Tuning a minibinder against a bacterial GIY-YIG domain protein

The starting design is an 81-residue minibinder that lays two helices and their connecting loop against a bacterial GIY-YIG domain-containing protein. All structures and effects on binding here come from computer prediction, not laboratory measurement.

Target: MSGWVYIMASKRNGTIYIGVTSDLQGRAHEHRTAQSKGFTARYNCKDLVWYERHDNIVLAIEREKKLKKFKRAWKLELIEGFNPDWEDLYENCYVRDNPSDEIRARV

Starting binder: SEARERAREISRRFSRVMQKRFPKFSRNRAYHDLLAANGRFVETGDPREFIEGIRRFLEANASQMSEEDKRILEEFIREAE

Predicted complex (target, then binder):
């Protein structure tokens, strides 16, 4: 099962939120629709602007702890290199965990 | 550092290429592993994981790519070295 570290943002150079999940698409959807009462709903952090896949959630949690210690400028550098236009990446975050299903769409 | 500054410049162009030219591969694990490697390239300035990520992505998806698509990605390998 993949683990994901991700960053939500309100806008370019806006408020950012760092999280970790085993289900990036589902968690990003919850943030986009403000289904939680937490930080991202309060500060309107609805855009998925950065993410990083890890082989499991334990590795992702370790990475999240490291990223949270970064100064804001370094976090912004990661985002700028990964997503220079600060687009919402929600549509691009889907991962198929079942590689043998590549032709399944016909059935 | 100079290595990190160079990595940021390469990575920015690479990210645009991946988003605009290769979005149909976003269901593929190698795609996301490559994006993660790109992030670490920005962080450290070390291109080795990024280069290997491109090679793995090409290997996994070559049959679904034009020769131009492959050439574009291979040029990022050369640029990053």
């Amino acid at each position: 099962m993949s683990g994901w570290v991700y960053i939500m943002a309100s806008k370019r150079n806006g408020t950012i939120y760092i999280g970790v999940t085993s289900d990036l698409q589902g968690r990003a959807h919850e943030h986009r629709t403000a289904q939680s009462k937490g930080f991202t709903a309060r500060y309107n952090c609805k855009d998925l602007v950065w993410y990083e896949r890890h082989d499991n959630i334990v590795l992702a949690i370790e990475r999240e702890k490291k990223l949270k210690k970064f100064k804001r400028a370094w976090k912004l550098e990661l985002i700028e290199g990964f997503n220079p236009d600060w687009e919402d990446l929600y549509e691009n975050c889907y991962v198929r965990d079942n590689p043998s299903d590549e032709i399944r769409a016909r059935v | 550092s100079e290595a990190r500054e160079r990595a940021r410049e390469i990575s920015r162009r690479f990210s645009r290429v991946m988003q605009k030219r290769f979005p149909k591969f976003s269901r593929n694990r190698a795609y996301h592993d490559l994006l993660a490697a790109n992030g670490r390239f920005v962080e450290t300035g070390d291109p080795r994981e990024f280069i290997e990520g491109i090679r793995r992505f090409l290997e996994a998806n070559a049959s679904q790519m034009s020769e131009e698509d492959k050439r574009i990605l291979e040029e990022f390998i050369r640029e990053a070295e």

The binder's first helix runs along the target from Glu77 past Gly81, Phe82 and Pro84 to Asn92. Its second helix covers the target's Tyr51 and Arg53 and reaches Arg63 and Lys66. Each trial alters the working design, the best so far. Substituted residues are always the binder's, and the partners they contact are the target's.

How does Asn38Met affect binding? It is predicted to weaken it greatly. Asn38, in the second helix, only grazes Gly81, and with methionine there is no reliable placement of the binder. That faint original contact does not explain the loss.

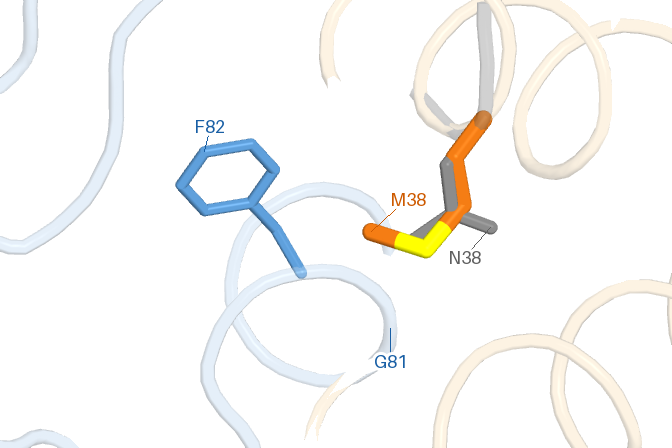
Asn38Met overlaid on the earlier pose near Gly81 and Phe82, with the old side chain gray, the new one orange and target residues blue. Throughout, dashed lines are the polar contacts of just the one model drawn; a bond that most other predictions lack is treated as absent in the text.

Does Ser11Leu make a better or a worse binder? A much worse one is predicted. Ser11, in the first helix, hydrogen-bonds to the Gly81 backbone, while the variant has no dependable pose. Leucine lacks the hydroxyl and may be too bulky here.

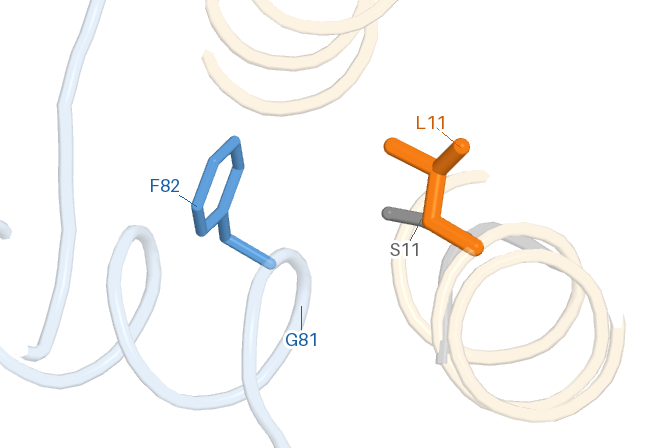
Ser11Leu overlaid on the earlier pose near Gly81 and Phe82.

What is the verdict on Gln19Arg? Better, by prediction, and it joins the working design. This first-helix glutamine hydrogen-bonds to Asn83. Arginine instead bonds to the Phe82 backbone and lies against Phe82 and Leu89, probably benefiting from a long nonpolar stem with a polar tip.

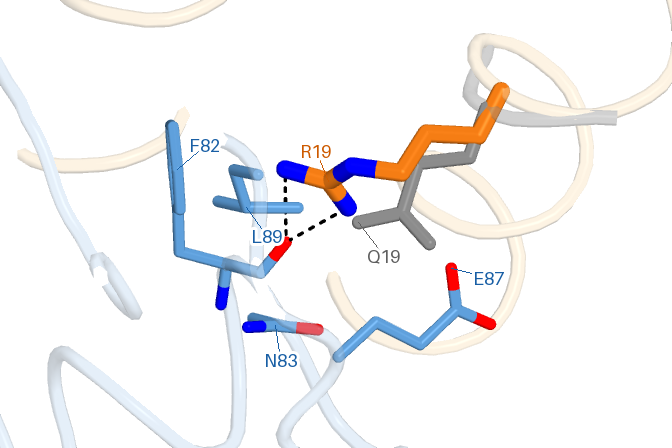
Gln19Arg with Phe82, Asn83, Glu87 and Leu89.

Does Ser15Ala hold the target more tightly? Seemingly not; the modelled grip loosens. Ser15, in the first helix, touches Phe82 and hydrogen-bonds to the backbones of Gly81 and Phe82. Alanine keeps the packing but neither bond, and new contacts from Ala36 and Val42 apparently cannot compensate.

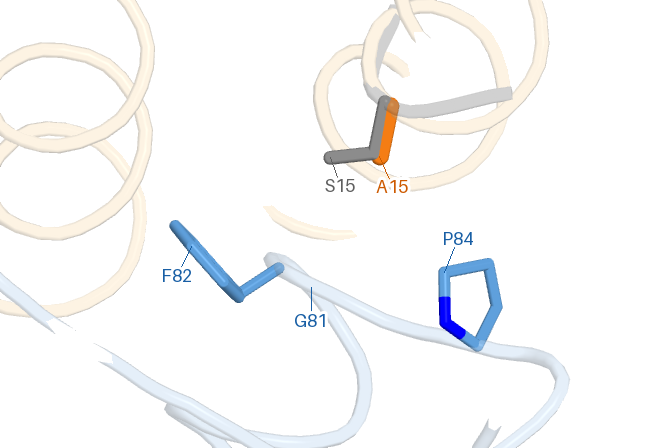
Ser15Ala with Gly81, Phe82 and Pro84.

How does Ser15Asn compare? It is predicted to bind more weakly. Asparagine keeps the Gly81 bond and the Phe82 packing but loses the other bond. Ala36 gains a contact, while Ser11 and Val42 each lose one, suggesting that the larger side chain disturbs the fit.

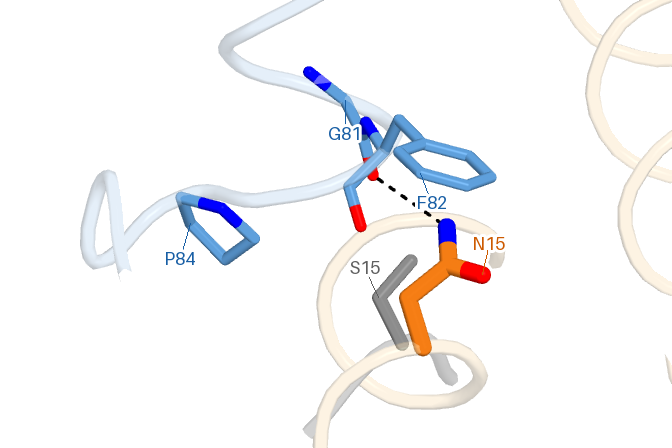
Ser15Asn with Gly81, Phe82 and Pro84.

Do Arg19Lys and Arg27Val together help or hurt? The predicted binder is far worse, with no trustworthy pose. Lysine lacks Arg19's broad hydrogen-bonding tip. In the loop, Arg27 rests on Tyr94 and pairs backbone to backbone with Arg96, an arrangement that branched valine might upset. Either change could be responsible.

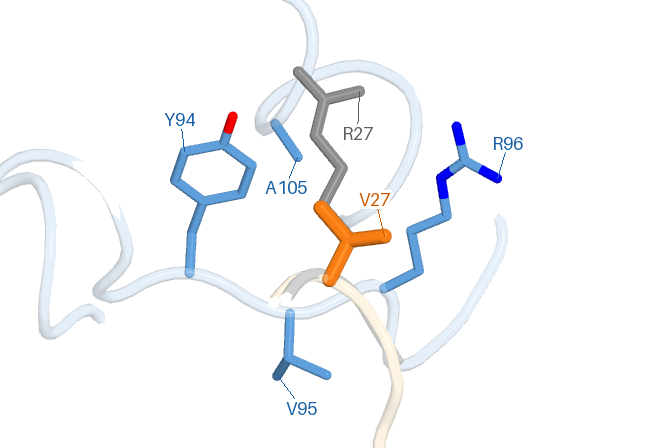
Arg27Val overlaid on the earlier pose near Tyr94, Val95 and Arg96.

Where do Arg12Phe and Pro23Lys, both in the first helix, leave the design? Far worse, computationally. Phenylalanine leans on Pro84 as arginine does, and lysine, like proline, just brushes Asn92. Arg8 stops packing against Glu77, but the contacts hardly explain so large a drop.

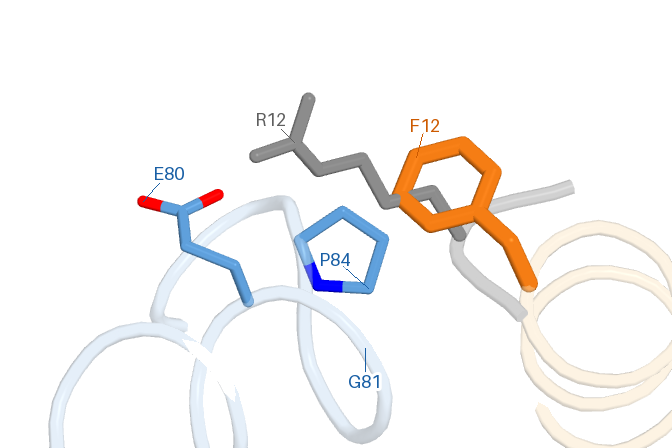
Arg12Phe with Glu80, Gly81 and Pro84.

Does Glu43Lys tighten the hold? Seemingly not; the predicted grip is much looser. Glu43, in the second helix, forms salt bridges with Arg63 and Lys66 and touches Phe70. Lysine finds no steady partner and the binder sits differently, plausibly because repulsion has replaced attraction.

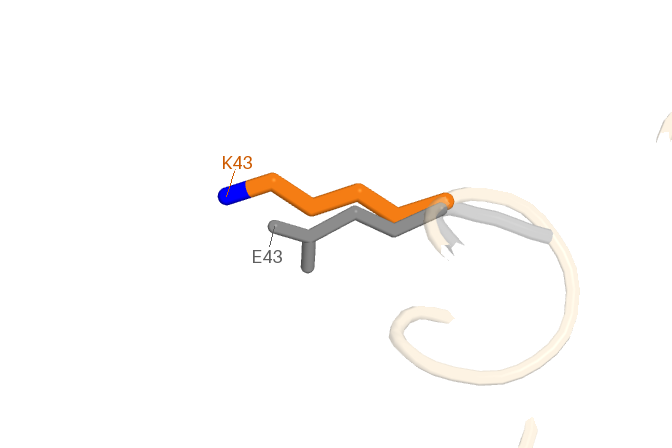
Glu43Lys with the old binder overlaid on the new pose, and no target residue close enough to draw.

How does the Ser15Gly variant bind? More weakly, the prediction says. Glycine loses both of serine's hydrogen bonds and scarcely reaches Phe82. Arg19 also stops packing against Phe82, though Arg12, Ala36 and Val42 gain contacts. The three replacements together suggest that this site prefers a small side chain bearing a hydroxyl.

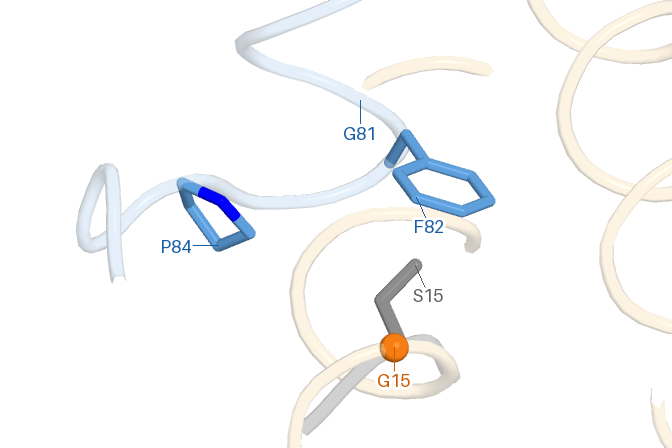
Ser15Gly with Gly81, Phe82 and Pro84.

Do Arg29Pro and Val42Ala, both in the second helix, give a better or a worse binder? A far worse one is expected. Proline touches Arg53 and Val95 but loses arginine's salt bridge and hydrogen bond to Asp97. Alanine meets Gly81 in place of valine's partner, Leu78. Arg4, Ser11 and Ser26 lose contacts too, and the blame cannot be divided between the substitutions.

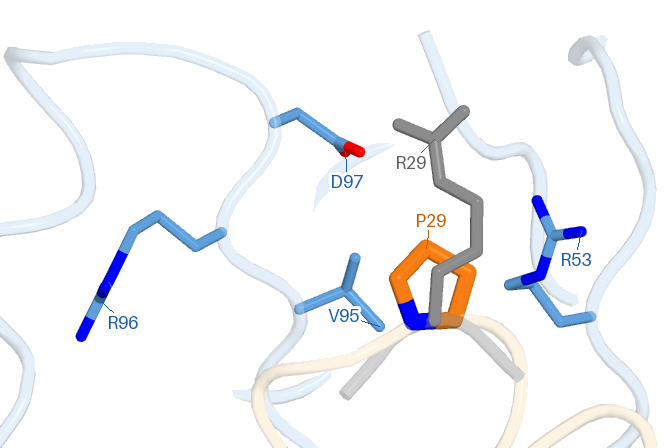
Arg29Pro with Arg53, Val95, Arg96 and Asp97.

How do Asn38Met and Val42Ile fare together? Better in the prediction, and both are kept. Methionine packs against Phe82, which asparagine only skims, and isoleucine extends valine's Leu78 contact to Gly81 and Phe82. Arg12 gains a backbone bond to Gly81 as Ser15 loses its bond there. Fuller coverage of this hydrophobic patch is a likely explanation. Met38 alone fared badly before Arg19 arrived, so context seems to matter, and neither substitution earns separate credit.

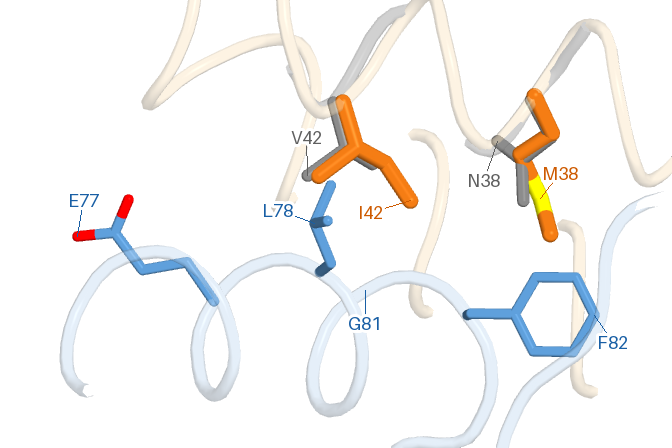
Val42Ile and Asn38Met with Glu77, Leu78, Gly81 and Phe82.

Do Ser26Asp and Leu35Val strengthen the grip? Seemingly not; predicted binding falls sharply and no convincing pose emerges. Ser26, ending the first helix, touches and hydrogen-bonds to Asn92, while Leu35, in the second, rests on Tyr51 and Phe82. Aspartate introduces a charge and valine shortens the reach, so either might interfere.

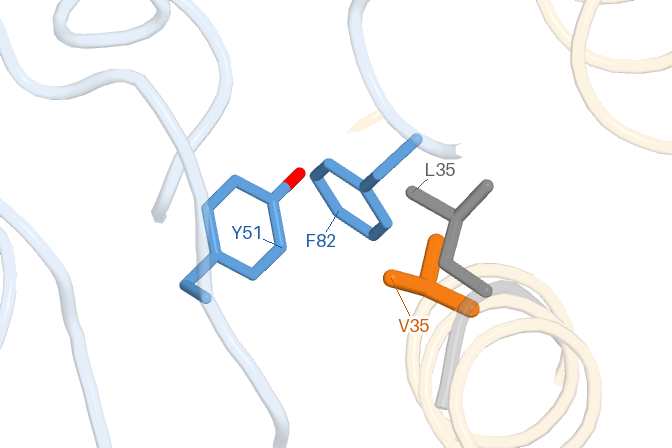
Leu35Val overlaid on the earlier pose near Tyr51 and Phe82.

What do Arg12Trp and Arg19Lys do to binding? It is modelled as far weaker, with the binder's position uncertain. Bulky tryptophan may crowd the spot where Arg12 meets Gly81 and Pro84, and lysine may not reproduce Arg19's fit against Phe82 and Leu89. Both trials containing Lys19 go badly, but neither tests it alone.

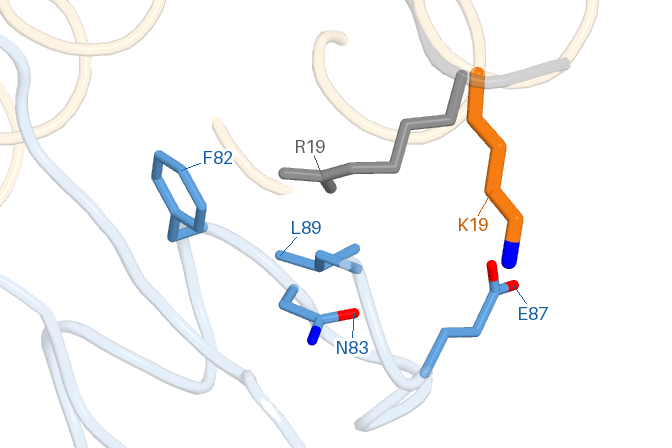
Arg19Lys overlaid on the earlier pose near Phe82, Asn83, Glu87 and Leu89.

Is the binder better or worse with Ser26Asp alone? Much worse, as computed. Aspartate loses Asn92 and finds no lasting replacement. The pose shifts, Arg8 loses its Glu77 salt bridge, and Arg19 loses its Phe82 bond and Leu89 contact. The site appears to prefer a small neutral group, and this substitution could by itself account for the earlier result with Leu35Val.

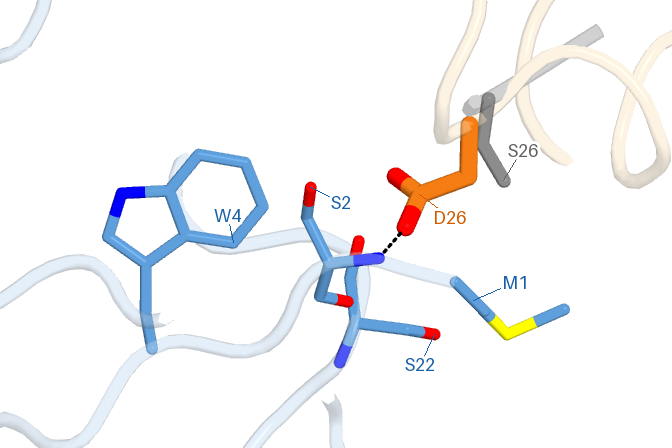
Ser26Asp with the old binder overlaid on the new pose, near target residues Met1, Ser2, Trp4 and Ser22.

What is the verdict on the reversion Arg19Gln? Far worse, by prediction. Glutamine keeps the bond to the Phe82 backbone but no longer packs against Phe82 or Leu89. Arg12's bond to Gly81 and Ile42's contact with Phe82 also disappear. This suggests that arginine's packing matters beyond its hydrogen bond.

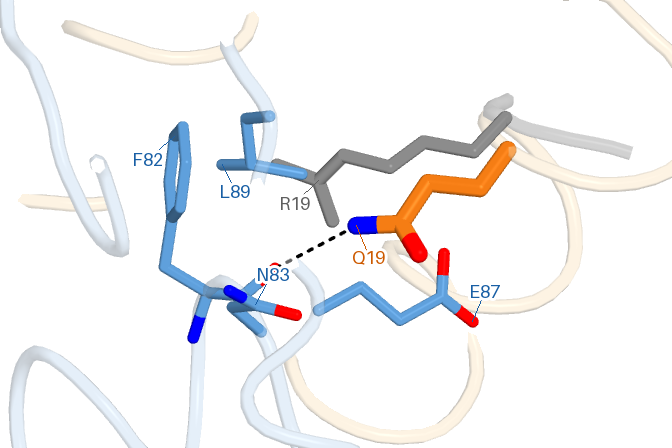
Arg19Gln with Phe82, Asn83, Glu87 and Leu89.

Does Gly39Ser hold on more tightly? Seemingly yes; predicted binding improves, and the substitution is carried forward. Gly39, in the second helix, barely reaches Leu78, whereas serine nestles against Trp50 and hydrogen-bonds to it. A small polar side chain apparently uses space that glycine leaves empty.

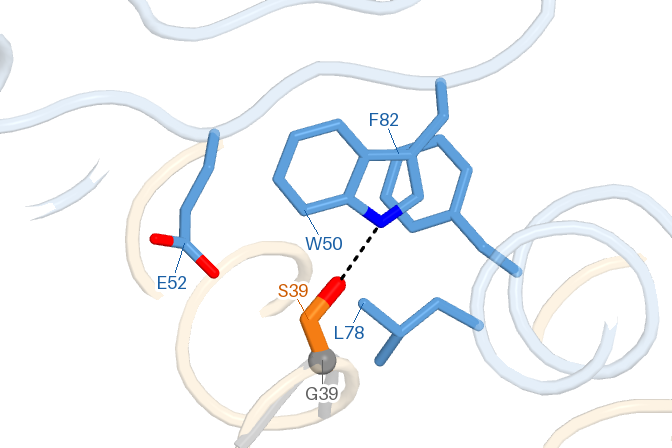
Gly39Ser with Trp50, Glu52, Leu78 and Phe82.

How does a variant with Ser15Pro and Arg29Pro bind? Far more weakly in the prediction, without a credible pose. The prolines remove Ser15's hydroxyl, which again bonds to both Gly81 and Phe82 in the working design, and the charge that pairs Arg29 with Asp97. Proline can also distort helices, particularly midway along, but the two effects cannot be separated.

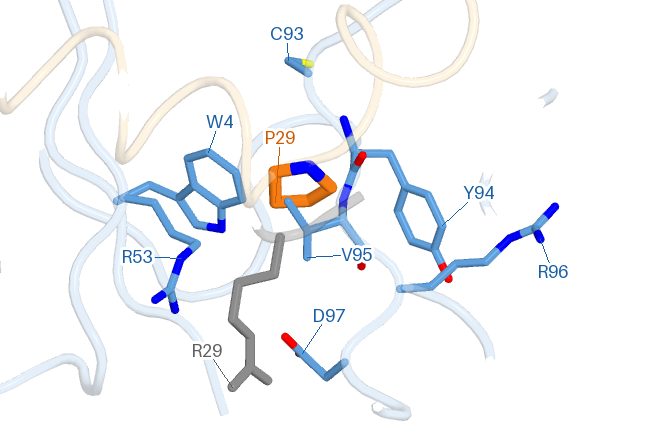
Arg29Pro overlaid on the earlier pose near Trp4, Arg53 and the stretch from Cys93 to Asp97.

The best design overall carries Gln19Arg, Asn38Met, Gly39Ser and Val42Ile. It is predicted to bind far better than the starting design, with a confidently modelled interface.

Final binder: SEARERAREISRRFSRVMRKRFPKFSRNRAYHDLLAAMSRFIETGDPREFIEGIRRFLEANASQMSEEDKRILEEFIREAE

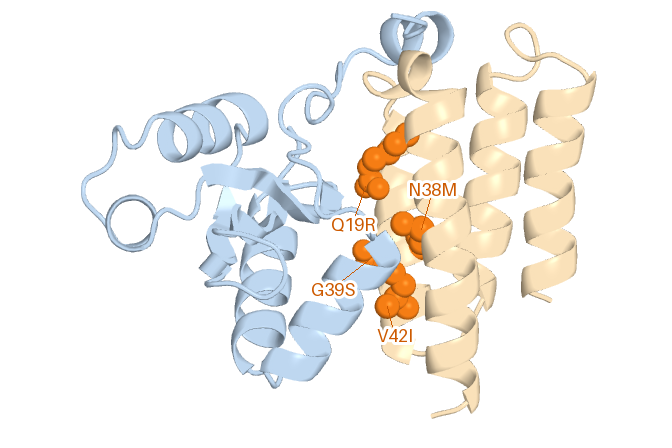
The final complex, with the target pale blue, the binder pale orange and side chains that differ from the start as orange spheres.

The predictions favor a binder that surrounds the target's Phe82. That means arginine at binder position 19, reaching Leu89 too, and hydrophobic side chains at 35, 38 and 42, with Met38 and Ile42 supported as a pair. They favor serine at 15 for the Gly81 and Phe82 backbones, at 26 for Asn92 and at 39 for Trp50, along with a small residue at 11.

Around that core, the favored design matches charges: binder Glu43 with Arg63 and Lys66, Arg4 and Arg8 with Glu77, Arg16 with Asp85, Arg29 with Asp97, and Asp33 with Arg53. The binder's His32 sits among Trp4, Tyr51, Arg53 and Val95 but is never varied. The predictions argue against leucine at 11, replacing Ser15, glutamine at 19, a negative charge at 26 and a positive one at 43. Aromatics at 12, lysine at 19 and prolines at 15 or 29 also look risky, though they appear only in paired substitutions.